# Minibinder mutations against the PTS system fructose-specific EIIABC component

The target is the PTS system fructose-specific EIIABC component from Candidatus Hydrogenedentes.

Target sequence (possibly a single domain): MITRLEFIEASQIRIIPAGATKHEALEILVEALCQNPAIQNKEVFTRAVHEREAIQTTGLGNGVAVPHVRIDEVSAPTVALGIAPDGLDFQALDNRPVYIIVLFATPQDSGKTYLSLLAKVMVTLREEETFAALAACRTVEEVTSLLGIS

Starting minibinder: SEEAERELLKELVAYPAGMLEALGPQTGEQEEAVQRFLEAVRADDEAAMMKWHYKVMALIAEAYQQ

In silico complex, binder last:
Amino acid sequence: MITRLEFIEASQIRIIPAGATKHEALEILVEALCQNPAIQNKEVFTRAVHEREAIQTTGLGNGVAVPHVRIDEVSAPTVALGIAPDGLDFQALDNRPVYIIVLFATPQDSGKTYLSLLAKVMVTLREEETFAALAACRTVEEVTSLLGIS
Amino acid sequence: SEEAERELLKELVAYPAGMLEALGPQTGEQEEAVQRFLEAVRADDEAAMMKWHYKVMALIAEAYQQ
């Protein structure tokens, strides 16, 4: 059971379908986050996510991408988790597929909170057995069972 | 707790430092950015933490382009 990711809401977990593009994967996670009332303007949030990712890929390597925005139109920190078990071209820096995408949305003034959430994710996912178990999930229920959430 | 959070933040830089090591010998600029981030965490200086975090990420991207 993965205990550092239990803060992620089950309603904000998605399985990314085989063959999805980077843009389509981001849209899936943006739509998942927009169900959260912390996202106060879907159009502004969606644009900000794509604009931030266009500056520099957040696919830093080893199968993980961490797209993020810090904007005032987000009223409280929230996170979406995407699993792409078939791999996804996220234009990662190491030129390998991405299997786990974590989208972070935080208020503009919450930089330390953003870094703390990012740290929980990255410390958890650097453990190879944990990464492999999550990356192999093909249903949201499999993910929530691993994370110990309902 | 504040102490557990601080230790977690210090661990955040270990991942990109490991990536930089895998790409070759670190430059002085890369080593400085990592150390400045760690100093910012110890000082609980949020603005410096954000600045040096993004600088480390930029240096990783640069290292991949070489």
């Amino acid at each position: 059971m993965i205990t550092r990711l239990e803060f992620i809401e089950a309603s904000q977990i998605r399985i990314i379908p085989a063959g999805a593009t980077k843009h389509e994967a981001l849209e899936i996670l943006v739509e998942a986050l927009c169900q959260n009332p912390a996202i106060q303007n879907k159009e502004v949030f969606t644009r900000a996510v794509h604009e931030r990712e266009a500056i520099q890929t957040t696919g830093l390597g080893n199968g993980v991408a961490v797209p993020h925005v810090r904007i005032d139109e987000v009223s409280a920190p929230t996170v979406a988790l995407g699993i792409a078990p078939d791999g996804l071209d996220f234009q990662a820096l190491d030129n390998r597929p991405v299997y786990i995408i974590v989208l972070f949305a935080t208020p503009q003034d919450s930089g330390k909170t953003y870094l703390s959430l990012l740290a929980k994710v990255m410390v958890t996912l650097r453990e190879e057995e944990t990464f492999a178990a999550l990356a192999a999930c093909r249903t949201v229920e499999e993910v929530t069972s691993l994370l110990g959430i309902s | 707790s504040e102490e557990a959070e601080r230790e977690l933040l210090k661990e955040l830089v270990a991942y990109p430092a490991g990536m930089l090591e895998a790409l070759g010998p670190q430059t002085g600029e890369q080593e400085e950015a990592v150390q400045r981030f760690l100093e910012a965490v110890r000082a609980d200086d949020e603005a410096a933490m954000m600045k040096w975090h993004y600088k480390v990420m930029a240096l990783i991207a640069e290292a991949y382009q070489q």

All structures and binding outcomes described here are computed predictions, and none has been measured.

## Contacts around target residues G111 to M122

Design 1 carries the binder mutation M49->D, which, from what the model says, likely diminishes binding greatly. M49, in binder helix 3, rests against target K112, whereas the variant cannot be placed reliably on the target. Aspartate could in principle pair with lysine, but nonpolar contact with the lysine's carbon chain may matter more here. The starting sequence remains the working design.

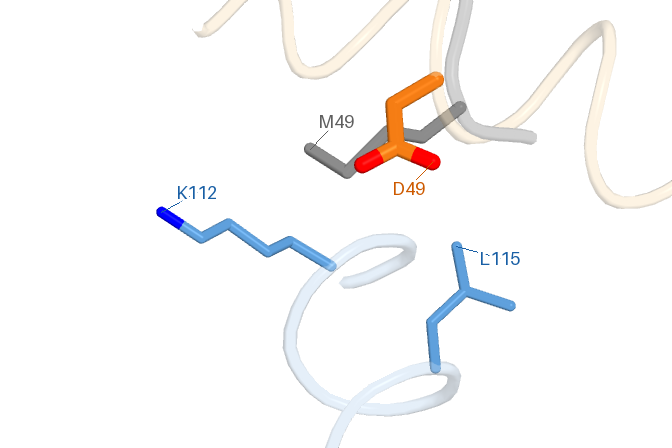
M49->D laid onto the earlier pose, with the old side chain gray, the new one orange, and target K112 and L115 blue. Throughout, dashed lines are the polar contacts of just the one model drawn; the discussion ignores those that don't recur across predictions.

Design 2 combines E46->A and M50->R in helix 3, and its predicted binding trails far behind that of the working design. Binder E46 hydrogen-bonds to the backbone of target G111 and K112, while M50 lies against target R70, G111, Y114 and L115. The variant has no dependable binding mode. Arginine may be repelled by R70, and alanine offers little contact, but the effects cannot be separated. Neither is kept.

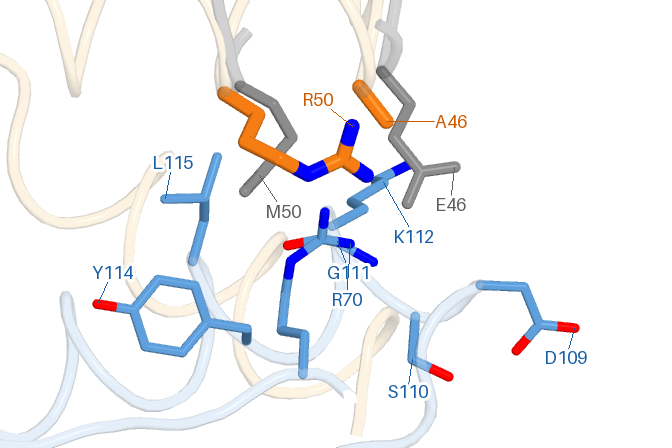
E46->A and M50->R laid onto the earlier pose, with target R70, G111, K112, Y114 and L115.

Judged against the working design, L12->W in design 3 confers greatly diminished predicted binding. L12, in binder helix 1, touches target L115, L118 and A119. Tryptophan gives up L115 and reaches target M122, while binder E11 and M49 pick up target V123 and L115, respectively. The large ring may fit this nonpolar surface poorly despite the added contacts, and leucine stays.

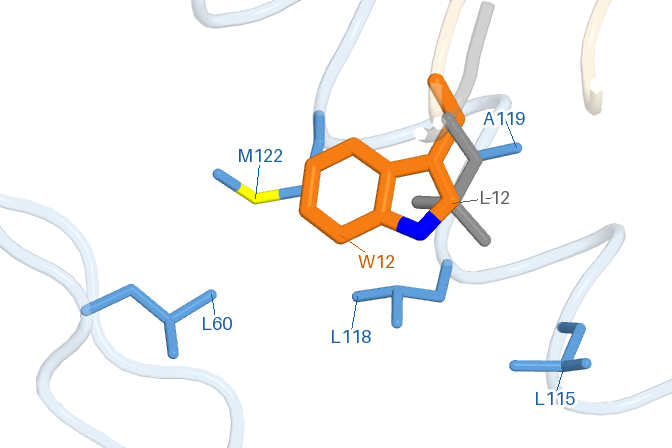
L12->W with target L60, L115, L118, A119 and M122.

Design 4 introduces M49->W, which the model suggests sharply weakens binding. Where binder M49 meets target K112, tryptophan leaves the whole complex uncertain. Since both a small acid and a large aromatic fare badly, the site may prefer a flexible nonpolar chain. Methionine is retained.

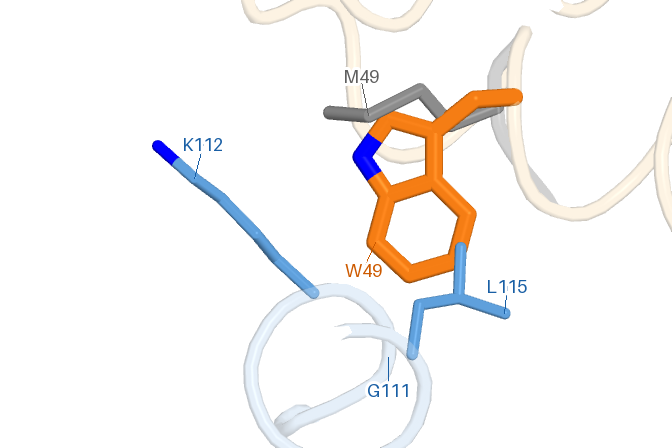
M49->W laid onto the earlier pose, with target G111, K112 and L115.

Predicted binding by the L12->I variant, design 5, trails that of the working design. Isoleucine keeps target L115 and A119 but loses L118, and binder E11 gains target V123. The two side chains are equal in size, so shape is the likelier cause, with isoleucine branching closer to the helix backbone. The mutation is dropped.

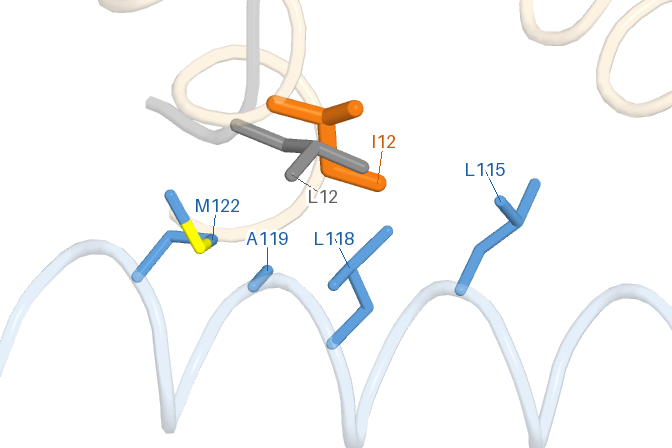
L12->I with target L115, L118, A119 and M122.

Relative to the working design, E46->W in design 6 confers much weaker modelled binding. Tryptophan still touches target G111 and K112 but forms no hydrogen bonds to their backbone, and binder M49 shifts from target K112 to L115. A bulky neutral ring probably suits the start of this target helix less well than an acid does. E46 is kept.

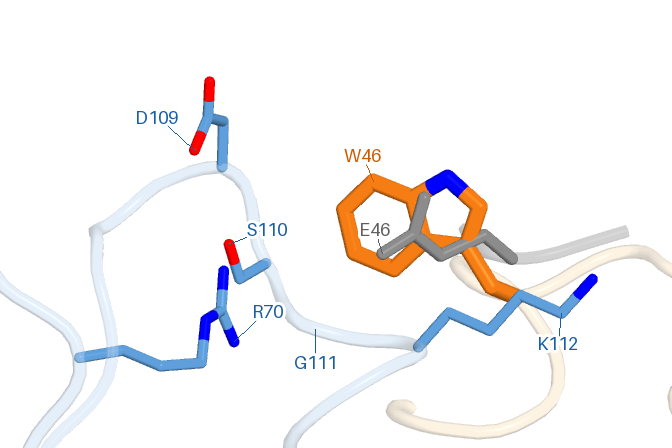
E46->W with target R70 and D109 through K112.

## Contacts near target Q56 and L60, and along binder helix 1

Design 7 pairs Y54->D with A61->V in helix 3, and according to the model the pair likely enhances binding. Binder Y54 hydrogen-bonds to target H68, whereas D54 has no lasting partner. Binder A61 touches target Q56 and L93, and V61 retains only Q56. These contacts do not explain the gain, and neither mutation can be credited alone. Both enter the working design.

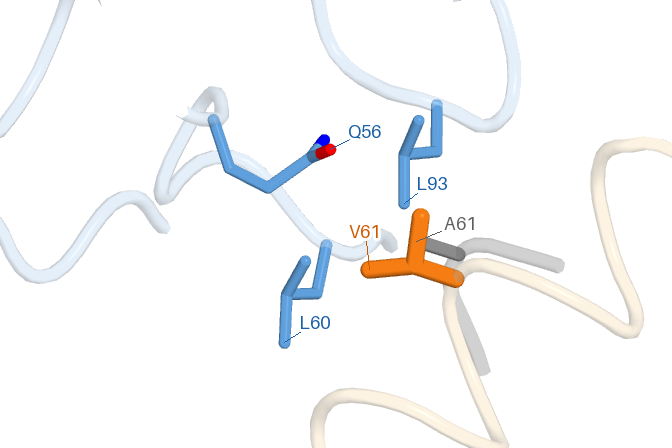
A61->V with target Q56, L60 and L93.

Design 8 carries Y15->N and M57->W, and its predicted binding falls far below that of the working design. Y15, in binder helix 1, hydrogen-bonds to target N62 and leans on M122, while M57, in helix 3, meets target L60. The variant adopts no reliable position. Lost nonpolar surface at 15, crowding at 57, or both could be responsible, and the pair is discarded.

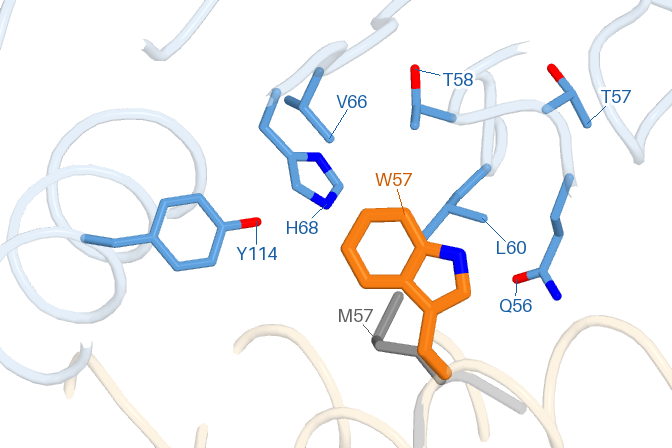
M57->W with target Q56, L60, V66, H68 and Y114.

Judged against the working design, E5->A in design 9 confers diminished predicted binding. E5, early in binder helix 1, touches and hydrogen-bonds to target S116. Alanine makes no persistent contact, and binder M57 also loses target L60. Reaching the serine hydroxyl seems to require a longer polar side chain, and E5 stays.

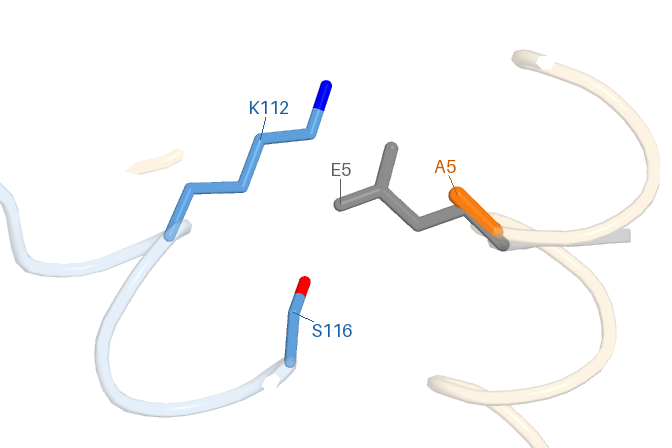
E5->A with target K112 and S116.

Design 10 introduces K10->E and Y15->I in helix 1, which, from what the model says, likely enhance binding greatly. Neither residue at binder position 10 engages the target steadily. I15 gives up the hydrogen bond to target N62, keeps M122, and adds V123 and R126. A compact aliphatic group plausibly suits this largely nonpolar patch, although the charge reversal at 10 may also contribute. Both mutations are carried forward.

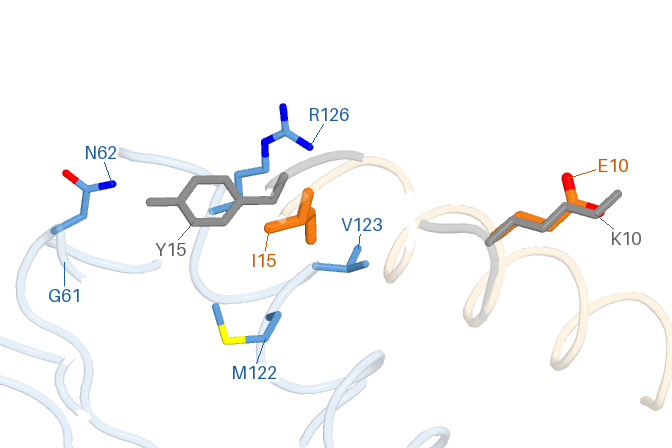
Y15->I and K10->E with target N62, M122, V123 and R126.

Design 11 combines I15->Y with the binder loop mutation Q26->L, and its computed binding trails that of the working design. Tyrosine touches target M122 and R126 but misses V123, while position 26 has no stable contact in either form. This supports a preference for isoleucine at 15, though the loop mutation prevents a clean comparison. Neither is adopted.

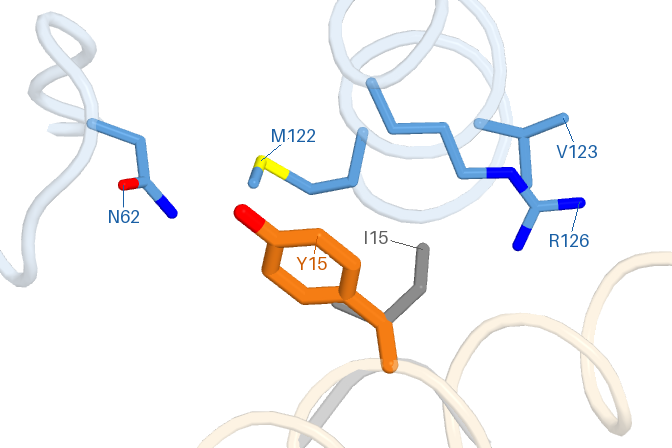
I15->Y with target N62, M122, V123 and R126.

## The central nonpolar patch and its margins

Compared with the working design, E5->D with M50->Q in design 12 confers weaker predicted binding. The shorter D5 no longer reaches target S116. Q50 hydrogen-bonds to target R70 and keeps G111, but lacks methionine's contact with L115. Binder L8 and E46 also lose packing against target A119 and G111, respectively. The new hydrogen bond apparently cannot offset the combined losses, and both mutations are dropped.

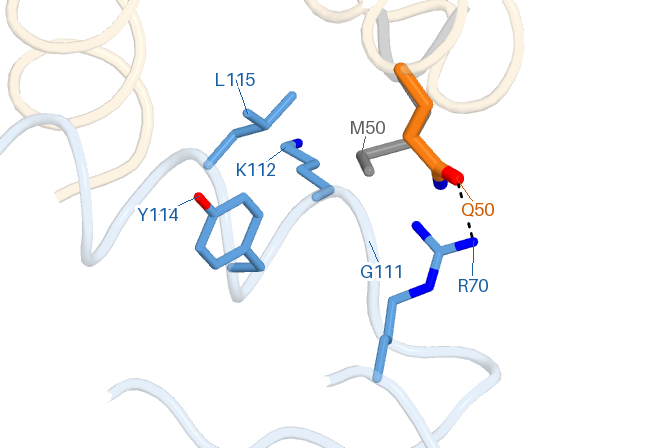
M50->Q with target R70, G111, K112, Y114 and L115.

Design 13 carries L12->S, which the model indicates likely has little effect on binding. Serine keeps target A119 but loses L115 and L118. Elsewhere, binder L8 gains target R4, binder L9 gains target S116, and binder E46 loses its packing against G111. Position 12 may tolerate a small residue better than an ill-fitting one, although tryptophan and isoleucine are tested only in an earlier background. L12 remains in the working design.

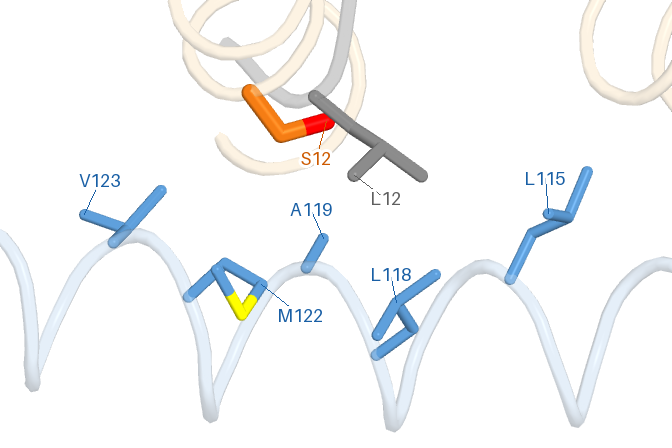
L12->S with target L115, L118, A119, M122 and V123.

Predicted binding by the Y64->V variant, design 14, falls short of that of the working design. Near the end of binder helix 3, Y64 spans target L93 and D94, whereas valine touches only L93. The long aromatic side chain probably covers this target loop better, and it is retained.

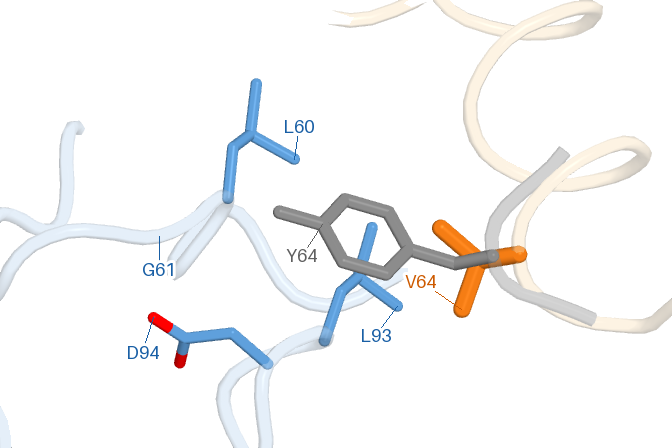
Y64->V with target L60, G61, L93 and D94.

Judged against the working design, E46->D in design 15 confers essentially no change in predicted binding. Aspartate stays against target K112 but loses G111 and the backbone hydrogen bonds, while binder M50 gains target Y114. Tryptophan loses those bonds too, at far greater cost, so negative charge or modest size may matter more than the bonds themselves. The working design keeps E46.

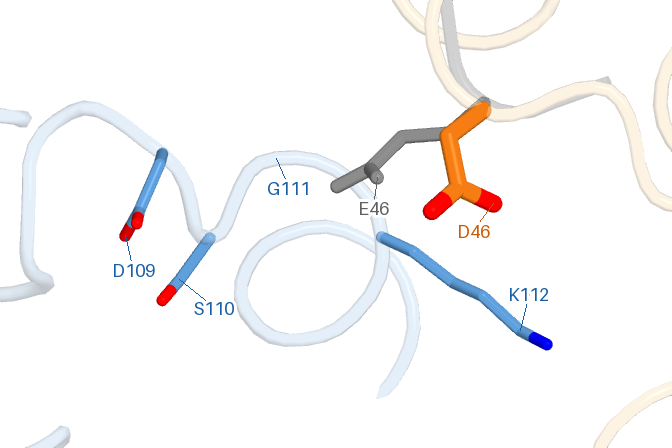
E46->D with target D109, S110, G111 and K112.

Design 16 pairs L8->D with E11->Y in helix 1, which by the model's account likely diminishes binding. Binder L8 lies against target A119, K120 and V123, and D8 exchanges these for a salt bridge with target R4. Y11 keeps target V123 and adds R126, but binder I15 loses V123. Reduced nonpolar coverage may outweigh the new contacts, though neither mutation is isolated. Both are set aside.

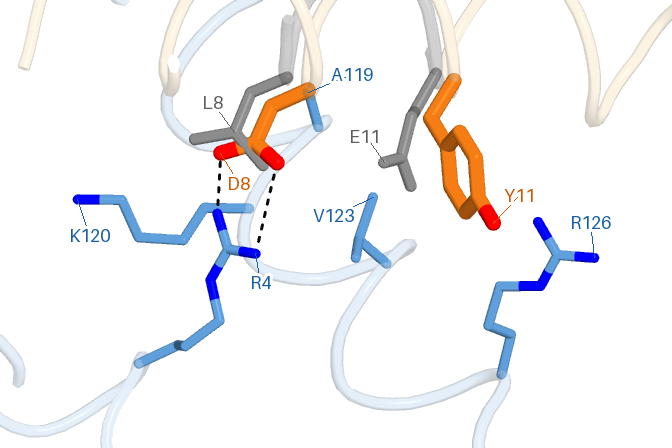
L8->D and E11->Y with target R4, A119, K120, V123 and R126.

Predicted binding by the P16->E variant, design 17, surpasses that of the working design. Neither residue at binder position 16 holds a contact with the target, although binder M49 gains target L115. The benefit is probably indirect: replacing proline restores a backbone hydrogen-bond donor and may steady helix 1 beside I15. The mutation is kept.

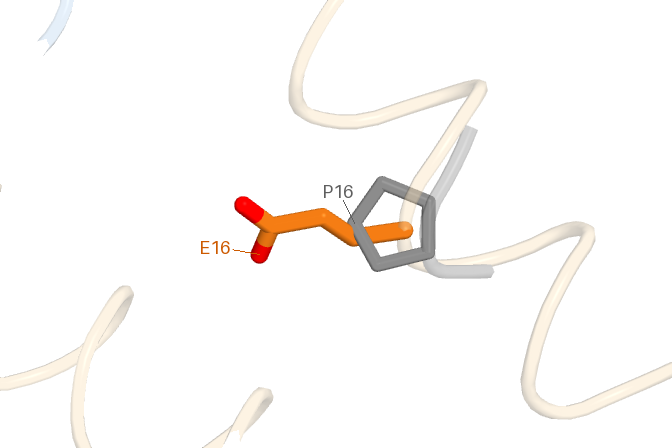
P16->E, with no target residue near enough to be drawn.

## The interface as a whole

The best design overall is design 17, which carries K10->E, Y15->I, P16->E, Y54->D and A61->V. It is predicted to bind far better than the starting sequence, and its interface is modelled with confidence.

Final sequence: SEEAERELLEELVAIEAGMLEALGPQTGEQEEAVQRFLEAVRADDEAAMMKWHDKVMALIVEAYQQ

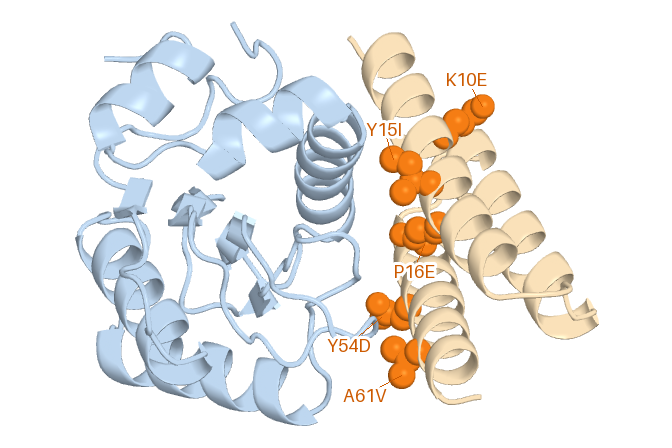
The final complex, with the target pale blue, the binder pale orange, and side chains that differ from the start as orange spheres.

The predictions favor aliphatic side chains along the target helix from L115 to V123, supplied by binder L8, L9, L12 and I15. Position 12 tolerates serine in the background tested, but tryptophan and isoleucine are disfavored. In binder helix 3, methionine is preferred at 49 and 50, around target K112 and L115. Binder M19 and M57 cover target L60, V61 meets target Q56, and tyrosine at 64 suits target L93 and D94 better than valine does.

Acids border this nonpolar surface. Binder E5 and D44 pair with target K112, and binder E11 with target R126. The predictions favor glutamate's reach at 5 and either acid at 46. Away from direct contact, they favor glutamate over proline at 16, while E10, I15, D54 and V61 are supported only through paired mutations. They disfavor tryptophan at 46 or 49, aspartate at 49 and, on evidence from pairs alone, charged or polar replacements at 8 and 50, even when these add a salt bridge or hydrogen bond.